# Editing a helical minibinder against phosphoserine phosphatase

Target, phosphoserine phosphatase from Lachnospiraceae: MNVYDFDKTIYKKDCSIQFYLFAIKKNPQIIFKCLFKQILAIIEYKRDKIDKKEMKKIYFCFLKYINTKEMLEEFIEKEIKNINGWYLEQKKKDDVIISASPEFLVKAFMGKLGITSVIASKVDIETGEFYGENCYGEEKVVRFQKMYGMTRVEKFYTDSVSDLPMAKRAEKAYLVRNGKVGDFLL

Starting binder, 68 residues: MTLREAFDGLLDAFGALALFFVADRAPEDYADPDLTPEESADRLERETLQAVADFKREYRKWMRRAAQ

A model of the two together, with the target as the first chain:
Amino acid sequence: MNVYDFDKTIYKKDCSIQFYLFAIKKNPQIIFKCLFKQILAIIEYKRDKIDKKEMKKIYFCFLKYINTKEMLEEFIEKEIKNINGWYLEQKKKDDVIISASPEFLVKAFMGKLGITSVIASKVDIETGEFYGENCYGEEKVVRFQKMYGMTRVEKFYTDSVSDLPMAKRAEKAYLVRNGKVGDFLL
Amino acid sequence: MTLREAFDGLLDAFGALALFFVADRAPEDYADPDLTPEESADRLERETLQAVADFKREYRKWMRRAAQ
Repeated sequence: MNVYDFDKTIYKKDCSIQFYLFAIKKNPQIIFKCLFKQILAIIEYKRDKIDKKEMKKIYFCFLKYINTKEMLEEFIEKEIKNINGWYLEQKKKDDVIISASPEFLVKAFMGKLGITSVIASKVDIETGEFYGENCYGEEKVVRFQKMYGMTRVEKFYTDSVSDLPMAKRAEKAYLVRNGKVGDFLL
Repeated sequence: MTLREAFDGLLDAFGALALFFVADRAPEDYADPDLTPEESADRLERETLQAVADFKREYRKWMRRAAQ
């Protein structure tokens, strides 16, 4: 089976950032409700006062002030053009997407492509609460093994060296830069 | 310093911080064997400034509509 990161691999941008920008465009009042505490949470995380999950929960607090399901549908329609063409040419129904981004967001993109196997950060679509761990680095391997056991990973695609643990799990690993596929040098 | 300037500074900080801490970006993601260290630093700077510009653009659009 083939496994892919999502942000800047399948999708040209960072979807958590792009979705927040879209939400601001539709309901700018969320800036005044959220921005100060979002900045504080990032600073507190940098100072080791809170963990990354708590920081990301506070970042996603904007979900409380929108109709996320409706807004998500419109966002995907706008952003589906930003799926990389090289992926569209090679996609398979049994592809697995593995991402630190919110699972609801990645699933919305991949559902438009007919891909249902998504492992990502479980984030409540209405509140931003995390269920479980941030699906990042070593946690990607933990989550993959829990779902698929020792199933062989033929090809793995990512844009980030933070995915080295997942890259070591694959027979061949690829590094994506600006939509171009090269070797992930192990 | 005006309130507008202070708020603009908050948006600058937020855009950069969100890229690195929410999107899980690291400086190593901008390094490439085919790039010099200066080219890698230029790429990092360019993407950081783009994230900041995106947040500021949406805010400024809203401010103009609210003034109408």

The site has a helical face and a polar edge. On the face, target I17, Y20, L21, I24, I31, F32, L35, F36, I39, I42 and Y59 form a hydrophobic surface, bordered by target K46, R47, K52 and K56. At the edge, the target's loops present K8, D14, N134, Y136, D159, S160 and V161, and a strand adds R177. The binder consists of two helices joined by a loop.

All structures and changes in binding described here come from computation, and none has been measured. Each mutant is made from the incumbent, the best design so far, and compared with it. Edits always refer to the binder.

## The helices and the start of the loop

Mutant 1 carries V22->A and E58->M. Binder V22, at the end of helix 1, rests against target Y59 and makes a backbone hydrogen bond to target K56. Binder E58, in helix 2, only grazes target L21, I24 and K25. Predicted affinity is essentially unchanged, and the starting design remains the incumbent. The mutant cannot be placed reliably on the target, so it is unclear whether the edits are each tolerated or offset one another.

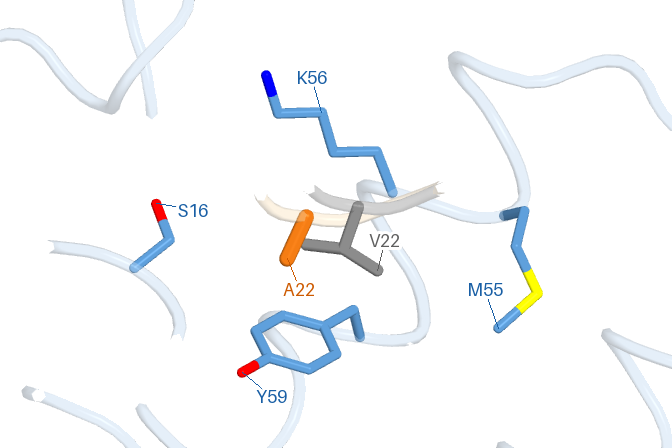
V22->A beside target S16, M55, K56 and Y59, with the old side chain in gray, the new one in orange and target residues in blue. Dashes in these pictures mark polar contacts in a single prediction; the text counts only contacts that most of the models share.

Mutant 2 combines A18->R with F55->P. Binder A18 lies just within reach of target I17, I42 and Y59, while binder F55 sets its ring against target I17, Y20, L21 and I24. The pair is computed to be unfavorable and is dropped. No dependable pose emerges. Proline removes the ring and may disrupt helix 2, and arginine may be too large and charged for its hydrophobic surroundings. Either could account for the loss.

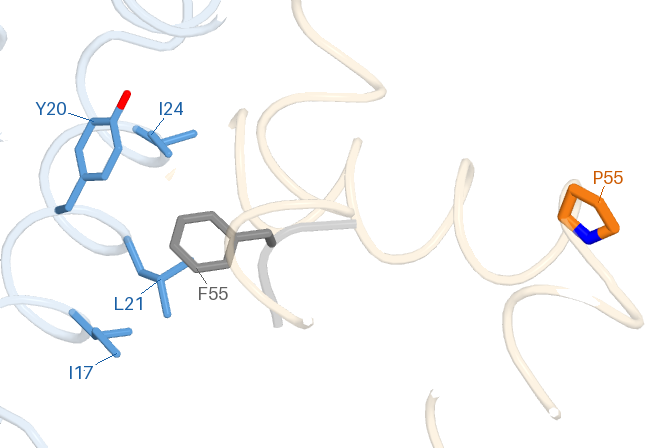
F55->P, with the mutant laid onto the incumbent's pose, near target I17, Y20, L21 and I24.

Mutant 3 alters the loop with D24->L and R25->T. Binder D24 forms salt bridges with target K52 and K56 and touches target Y136. Binder R25 pairs with target D14 and D159, though it also lies against the like-charged target K8. Predicted affinity falls, and the incumbent stays. The new contacts are uncertain, but neither replacement is charged, so lost charge pairing is a likely cause.

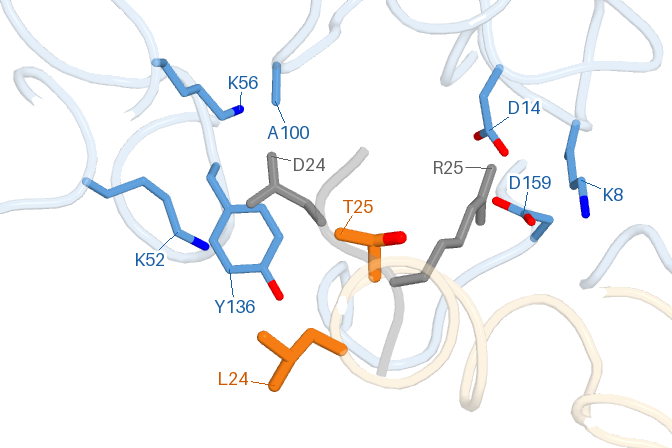
D24->L and R25->T overlaid on the incumbent's pose, among target K8, D14, K52, K56, Y136 and D159.

In mutant 4, F14->N accompanies F55->P. Binder F14 sits in the middle of the face among target Y20, L35, Q38, I39, I42 and Y59, and binder F55 covers the patch around target L21. This combination is computed to be unfavorable and is set aside. It yields no trustworthy pose. Small, polar asparagine is probably a poor substitute for a ring here, but the proline prevents a separate verdict on it.

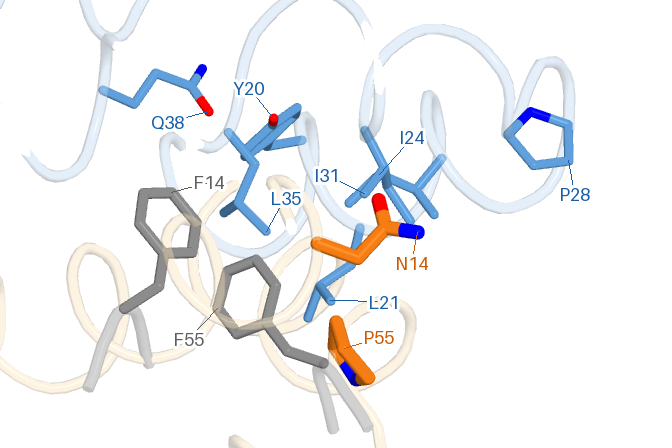
F14->N and F55->P superimposed on the incumbent's pose, with target Y20, L21, I24, I31, L35 and Q38.

Mutant 5 pairs L10->K with A18->R, both in helix 1. Binder L10 contacts target I39, and binder A18 brushes target I17, I42 and Y59. Predicted affinity falls, so neither edit is kept. The binder's position is unresolved. Plausibly, long cationic side chains suit neither the hydrophobic face nor its lysine-rich border.

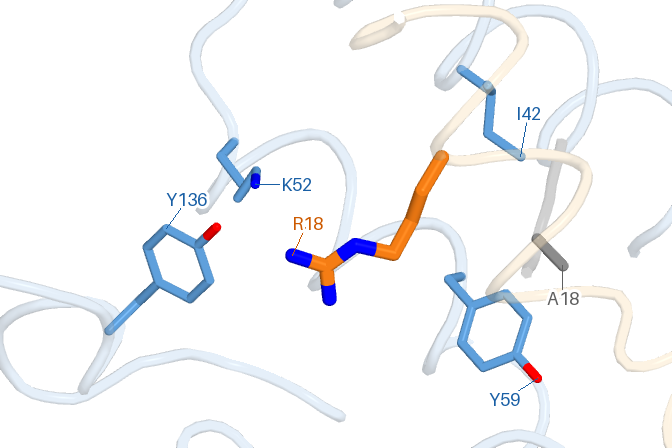
A18->R laid onto the incumbent's pose, near target I42, K52, Y59 and Y136.

## Helix 1 and the polar edge

Mutant 6 makes L10->V and D29->M. Binder L10 lies against target I39. In the loop, binder D29 hydrogen-bonds to target S160 and the backbone of target V161, and its own backbone bonds to target R177. Predicted affinity rises sharply, and this mutant becomes the incumbent.

Binder V10 only skims target L35, and binder M29 has no steady partner, but the whole pose shifts. Binder V22 gains target I42 and M55, and binder D42 forms a salt bridge with target K46. Meanwhile, binder F7 loses target L35, binder F14 loses target I42, and binder V22 gives up its bond to target K56. The edited residues' own contacts do not explain the gain, which may come from the new seating.

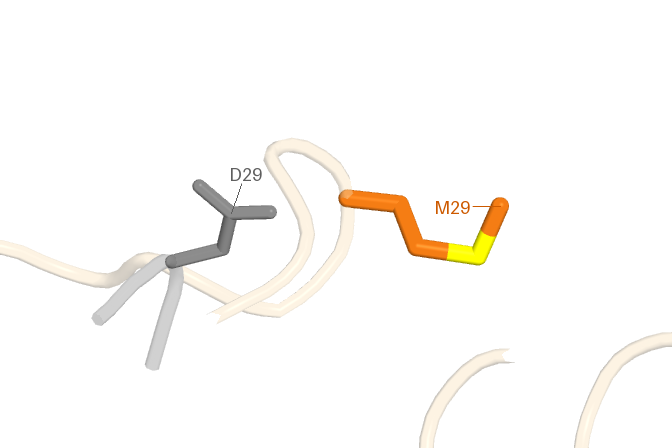
D29->M, with the old binder laid onto the new pose and no target residue near enough to draw.

Mutant 7 introduces L19->D and S40->R. Binder L19, in helix 1, touches target I17, while binder S40, in helix 2, makes no lasting contact. The change is computed to be favorable, and both edits pass into the new incumbent. Binder D19 forms a salt bridge with target K8, and binder D24 gains a hydrogen bond to target N134. Binder R25 now lies close to target K8, a repulsion that the new acid may soften. Since binder R40 finds no steady partner, the aspartate is the likelier contributor, although it is not tested alone.

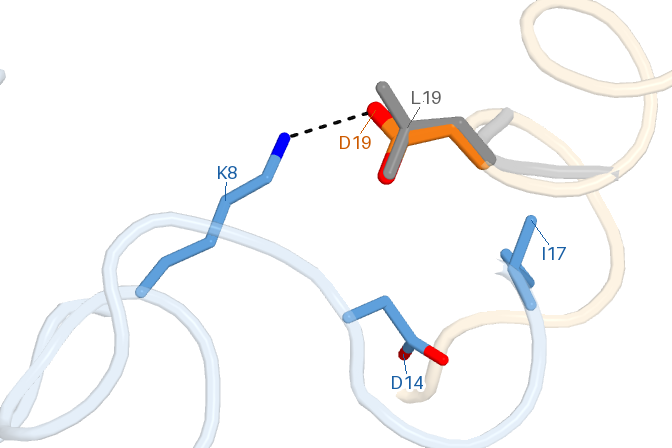
L19->D with target K8, D14 and I17.

## The helices along the basic border

Mutant 8 places E45->Y and K56->P in helix 2. Binder E45 lies against target I43 and forms salt bridges with target K46 and R47. Binder K56 leans on target F36. Predicted affinity falls steeply, and the edits are discarded. There is no reliable pose to inspect, but tyrosine cannot replace the acid's charge, and proline probably distorts the helix.

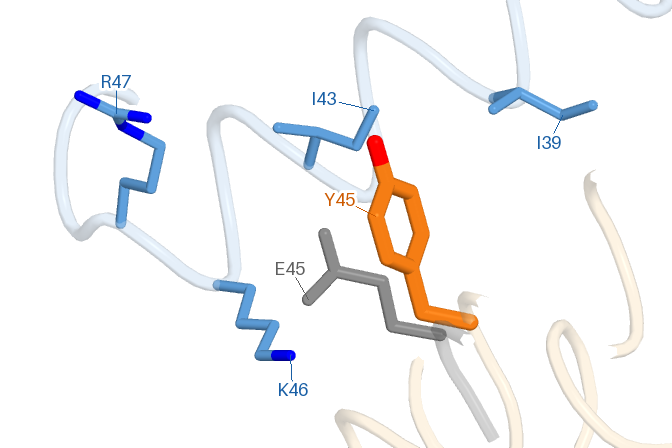
E45->Y beside target I39, I43, K46 and R47.

Mutant 9 carries D19->F and F21->V. Binder D19 pairs with target K8. Binder F21 lies across target I42, Y45 and K46, with its backbone bonded to target K52. The result is computed to be strongly unfavorable, leaving the incumbent in place. Binder F19 touches target D14 and I17 but offers no salt bridge, and binder V21 keeps the old contacts except target K46. Binder D24 also loses target N134, and binder L49 loses target I43. Lost charge pairing and thinner packing may both matter.

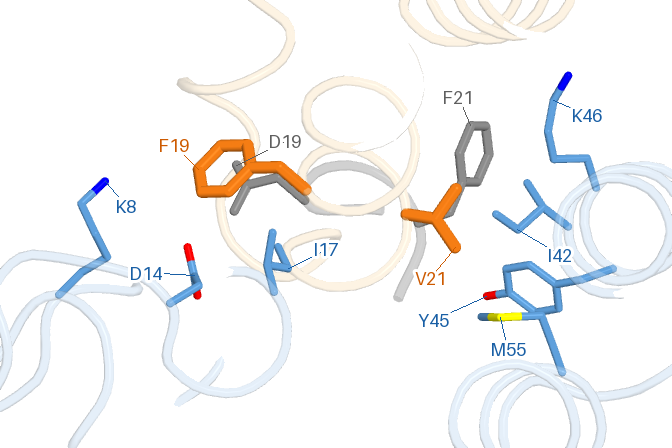
F21->V and D19->F among target K8, D14, I17, I42, Y45 and K46.

Mutant 10 combines L17->I in helix 1 with A41->F in helix 2. Binder L17 contacts target I42, and binder A41 contacts target K46. A large fall in predicted affinity follows, and neither edit is retained. Binder I17 still reaches target I42, binder F41 covers target I43 and K46, and binder Y30 gains a hydrogen bond to target K8. However, target K46 loses its salt bridge with binder D42 and its packing with binder E45, and binder D24 parts from target N134. The bulky ring may crowd the acids around target K46, while beta-branched isoleucine may suit the helix less well.

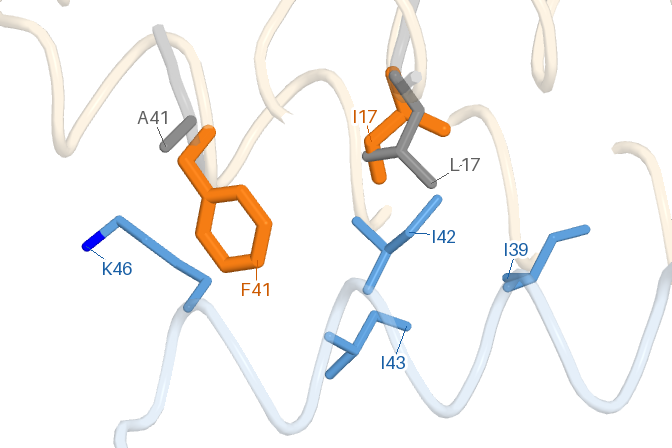
A41->F and L17->I against target I39, I42, I43 and K46.

## The loop and the hydrophobic face

Mutant 11 makes D24->H and F55->N. Binder D24 bridges target K52 and K56, bonds to target N134 and touches target A100 and Y136. In the current pose, binder F55 sits against target I31, F32 and F36. The pair is computed to be highly unfavorable and is not carried forward. The pose is uncertain, but each edit plausibly breaks a chemical match: an acid between lysines, and a ring on a hydrophobic patch.

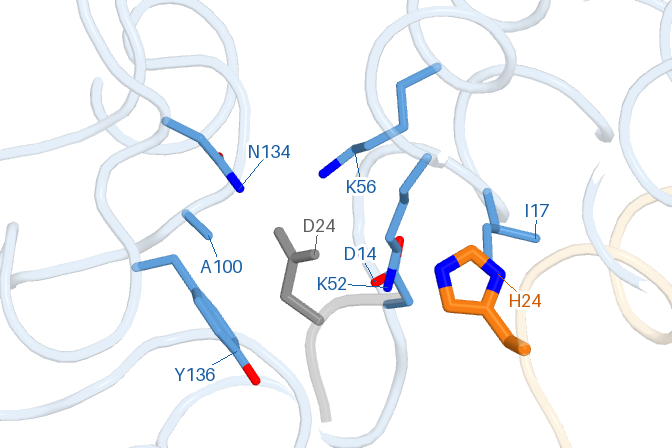
D24->H overlaid on the incumbent's pose, with target K52, K56, A100, N134 and Y136.

Mutant 12 changes the loop with A23->Q and M29->E. Binder A23 has only glancing contact with target D14 and K52, and binder M29 by now rests on target R177. Predicted affinity holds about level, so the incumbent stays. Binder Q23 touches target D14 and makes a backbone bond to target K52. Binder E29 hydrogen-bonds to target S160 and the backbone of target V161. These bonds bring no clear benefit, perhaps because they only repay the cost of taking polar groups out of water.

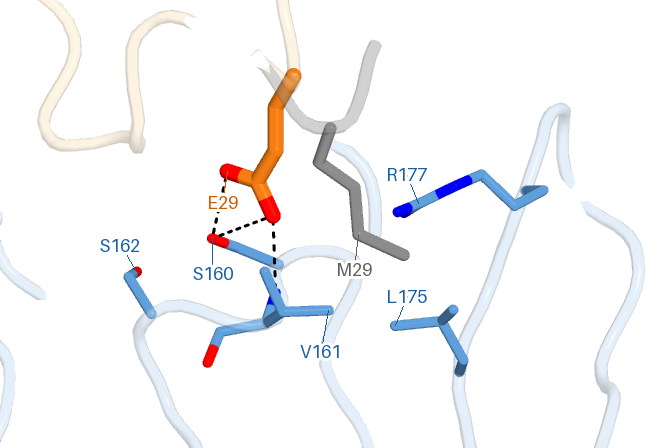
M29->E near target S160, V161, S162 and R177.

Mutant 13 applies V10->L and M29->D, restoring the starting residues at both positions. Binder V10 scarcely reaches target L35, and binder M29 contacts target R177. Predicted affinity rises, making this the incumbent. Binder L10 meets target I31 and L35, in place of its original partner, target I39. Binder D29 regains its bonds to target S160 and V161 and forms a salt bridge with target R177.

Thus both the swap in mutant 6 and its reversal are computed to be favorable. The likely difference is context, since the pose has moved and binder D19 and R40 are now present. Neither restored residue can take the credit alone.

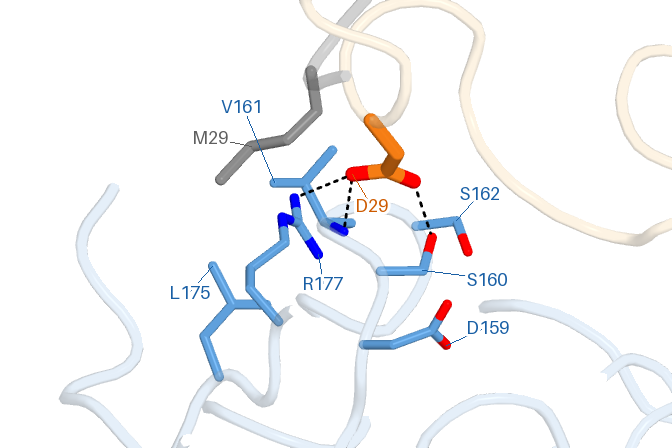
M29->D with target D159, S160, V161 and R177.

## The end of helix 1 and its neighbors

Mutant 14 carries L10->Q and V22->F. Binder L10 contacts target I31 and L35, and binder V22 fits among target I42, M55 and Y59. The edits are computed to be unfavorable and are dropped. Binder Q10 keeps only target L35. Binder F22 leaves target I42 and spreads over target S16, I17, M55, K56 and Y59. Binder F14 regains target I42 and binder D24 gains a backbone bond to target S160, but binder L11, A23 and D24 lose contacts with target L21, K52 and N134, respectively. The ring may displace the neighboring loop, and glutamine probably suits the hydrophobic face less well than leucine.

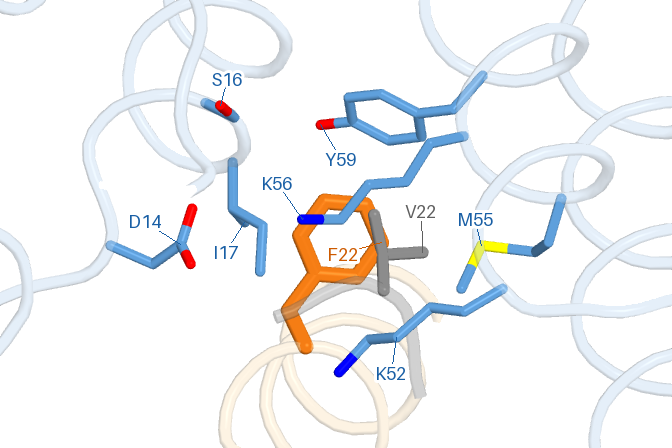
V22->F among target S16, I17, K52, M55, K56 and Y59.

Mutant 15 pairs F21->M with A26->D. Binder F21 covers target I42, Y45 and K46, while binder A26 sits at the fringe of target Y136, S160, V161 and S162. The computed effect is roughly neutral, and the incumbent is kept. Binder M21 retains the ring's packing partners, though not the backbone bond to target K52. Binder D26 touches target V161, and binder E45 loses its packing against target K46. Methionine seems long enough to stand in for the ring.

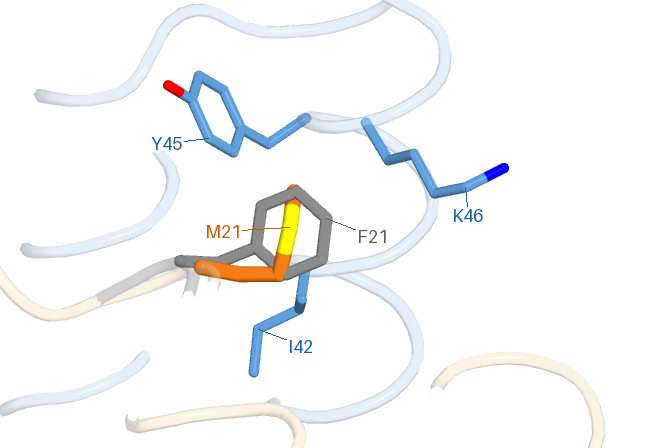
F21->M against target I42, Y45 and K46.

Mutant 16 joins F21->M to Y30->D. Binder F21 again starts on target I42, Y45 and K46, and binder Y30, in the loop, lightly brushes target K8. Predicted affinity barely moves, and neither edit is adopted. Binder M21 and E45 behave as in the previous mutant, and binder D30 has no steady contact. A similar result with a different companion edit strengthens the inference that methionine is tolerated.

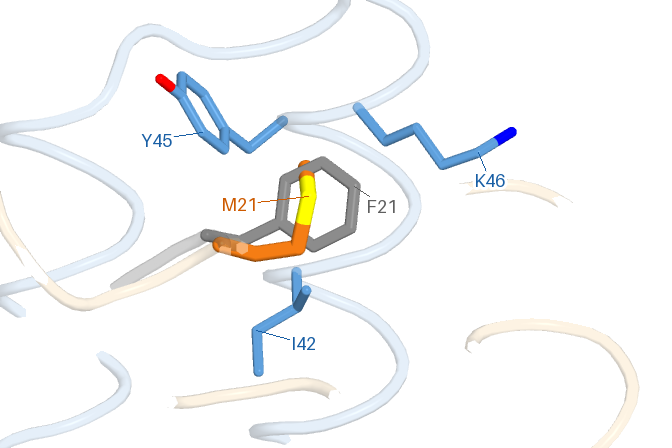
F21->M in mutant 16, beside target I42, Y45 and K46.

## The whole interface

The best design overall is mutant 13: MTLREAFDGLLDAFGALADFFVADRAPEDYADPDLTPEERADRLERETLQAVADFKREYRKWMRRAAQ

Its predicted affinity is far above that of the start, and its interface is modelled with confidence. It differs from the start only by L19->D and S40->R, yet it sits differently on the target, with binder F55 moved from the patch around target L21 to that around target F32.

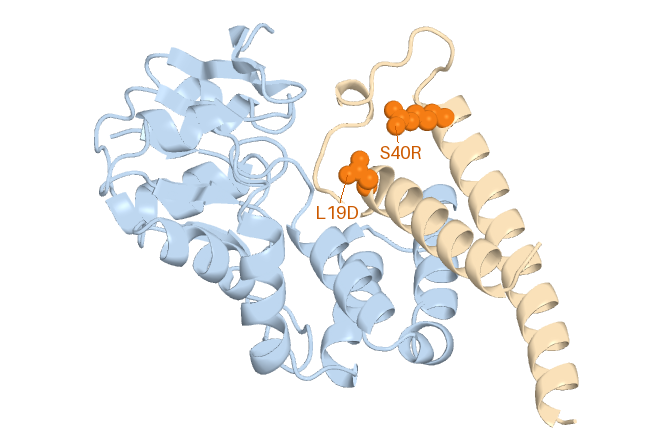
The final complex, with the target in pale blue, the binder in pale orange and side chains that differ from the start as orange spheres.

On the helical face, the predictions favor hydrophobic side chains. Binder F7, L10, L11, F14 and L17 supply them from helix 1, and binder L49, V52, F55 and Y59 from helix 2. Binder position 21 appears to suit a long nonpolar residue, phenylalanine or methionine, while positions 18, 22 and 41 appear better kept small.

Around that face, they favor acids opposite the target's basic residues: binder D19 at target K8, binder D24 between target K52 and K56, and binder D42 and E45 at target K46, with the latter also reaching target R47. Binder R25 provides the opposite pairing with target D159. Binder D29 suits target S160 and R177 in the final pose, though the preference there seems to depend on context.

The predictions disfavor mutants that put proline in helix 2, place polar or charged residues on the hydrophobic face, remove the acids at binder positions 19, 24 or 45, or add rings at binder positions 22 or 41. Because the edits come in pairs, these preferences are inferences. Added contacts alone do not ensure a rise in predicted affinity, so each edit is best judged together with what it changes elsewhere in the interface.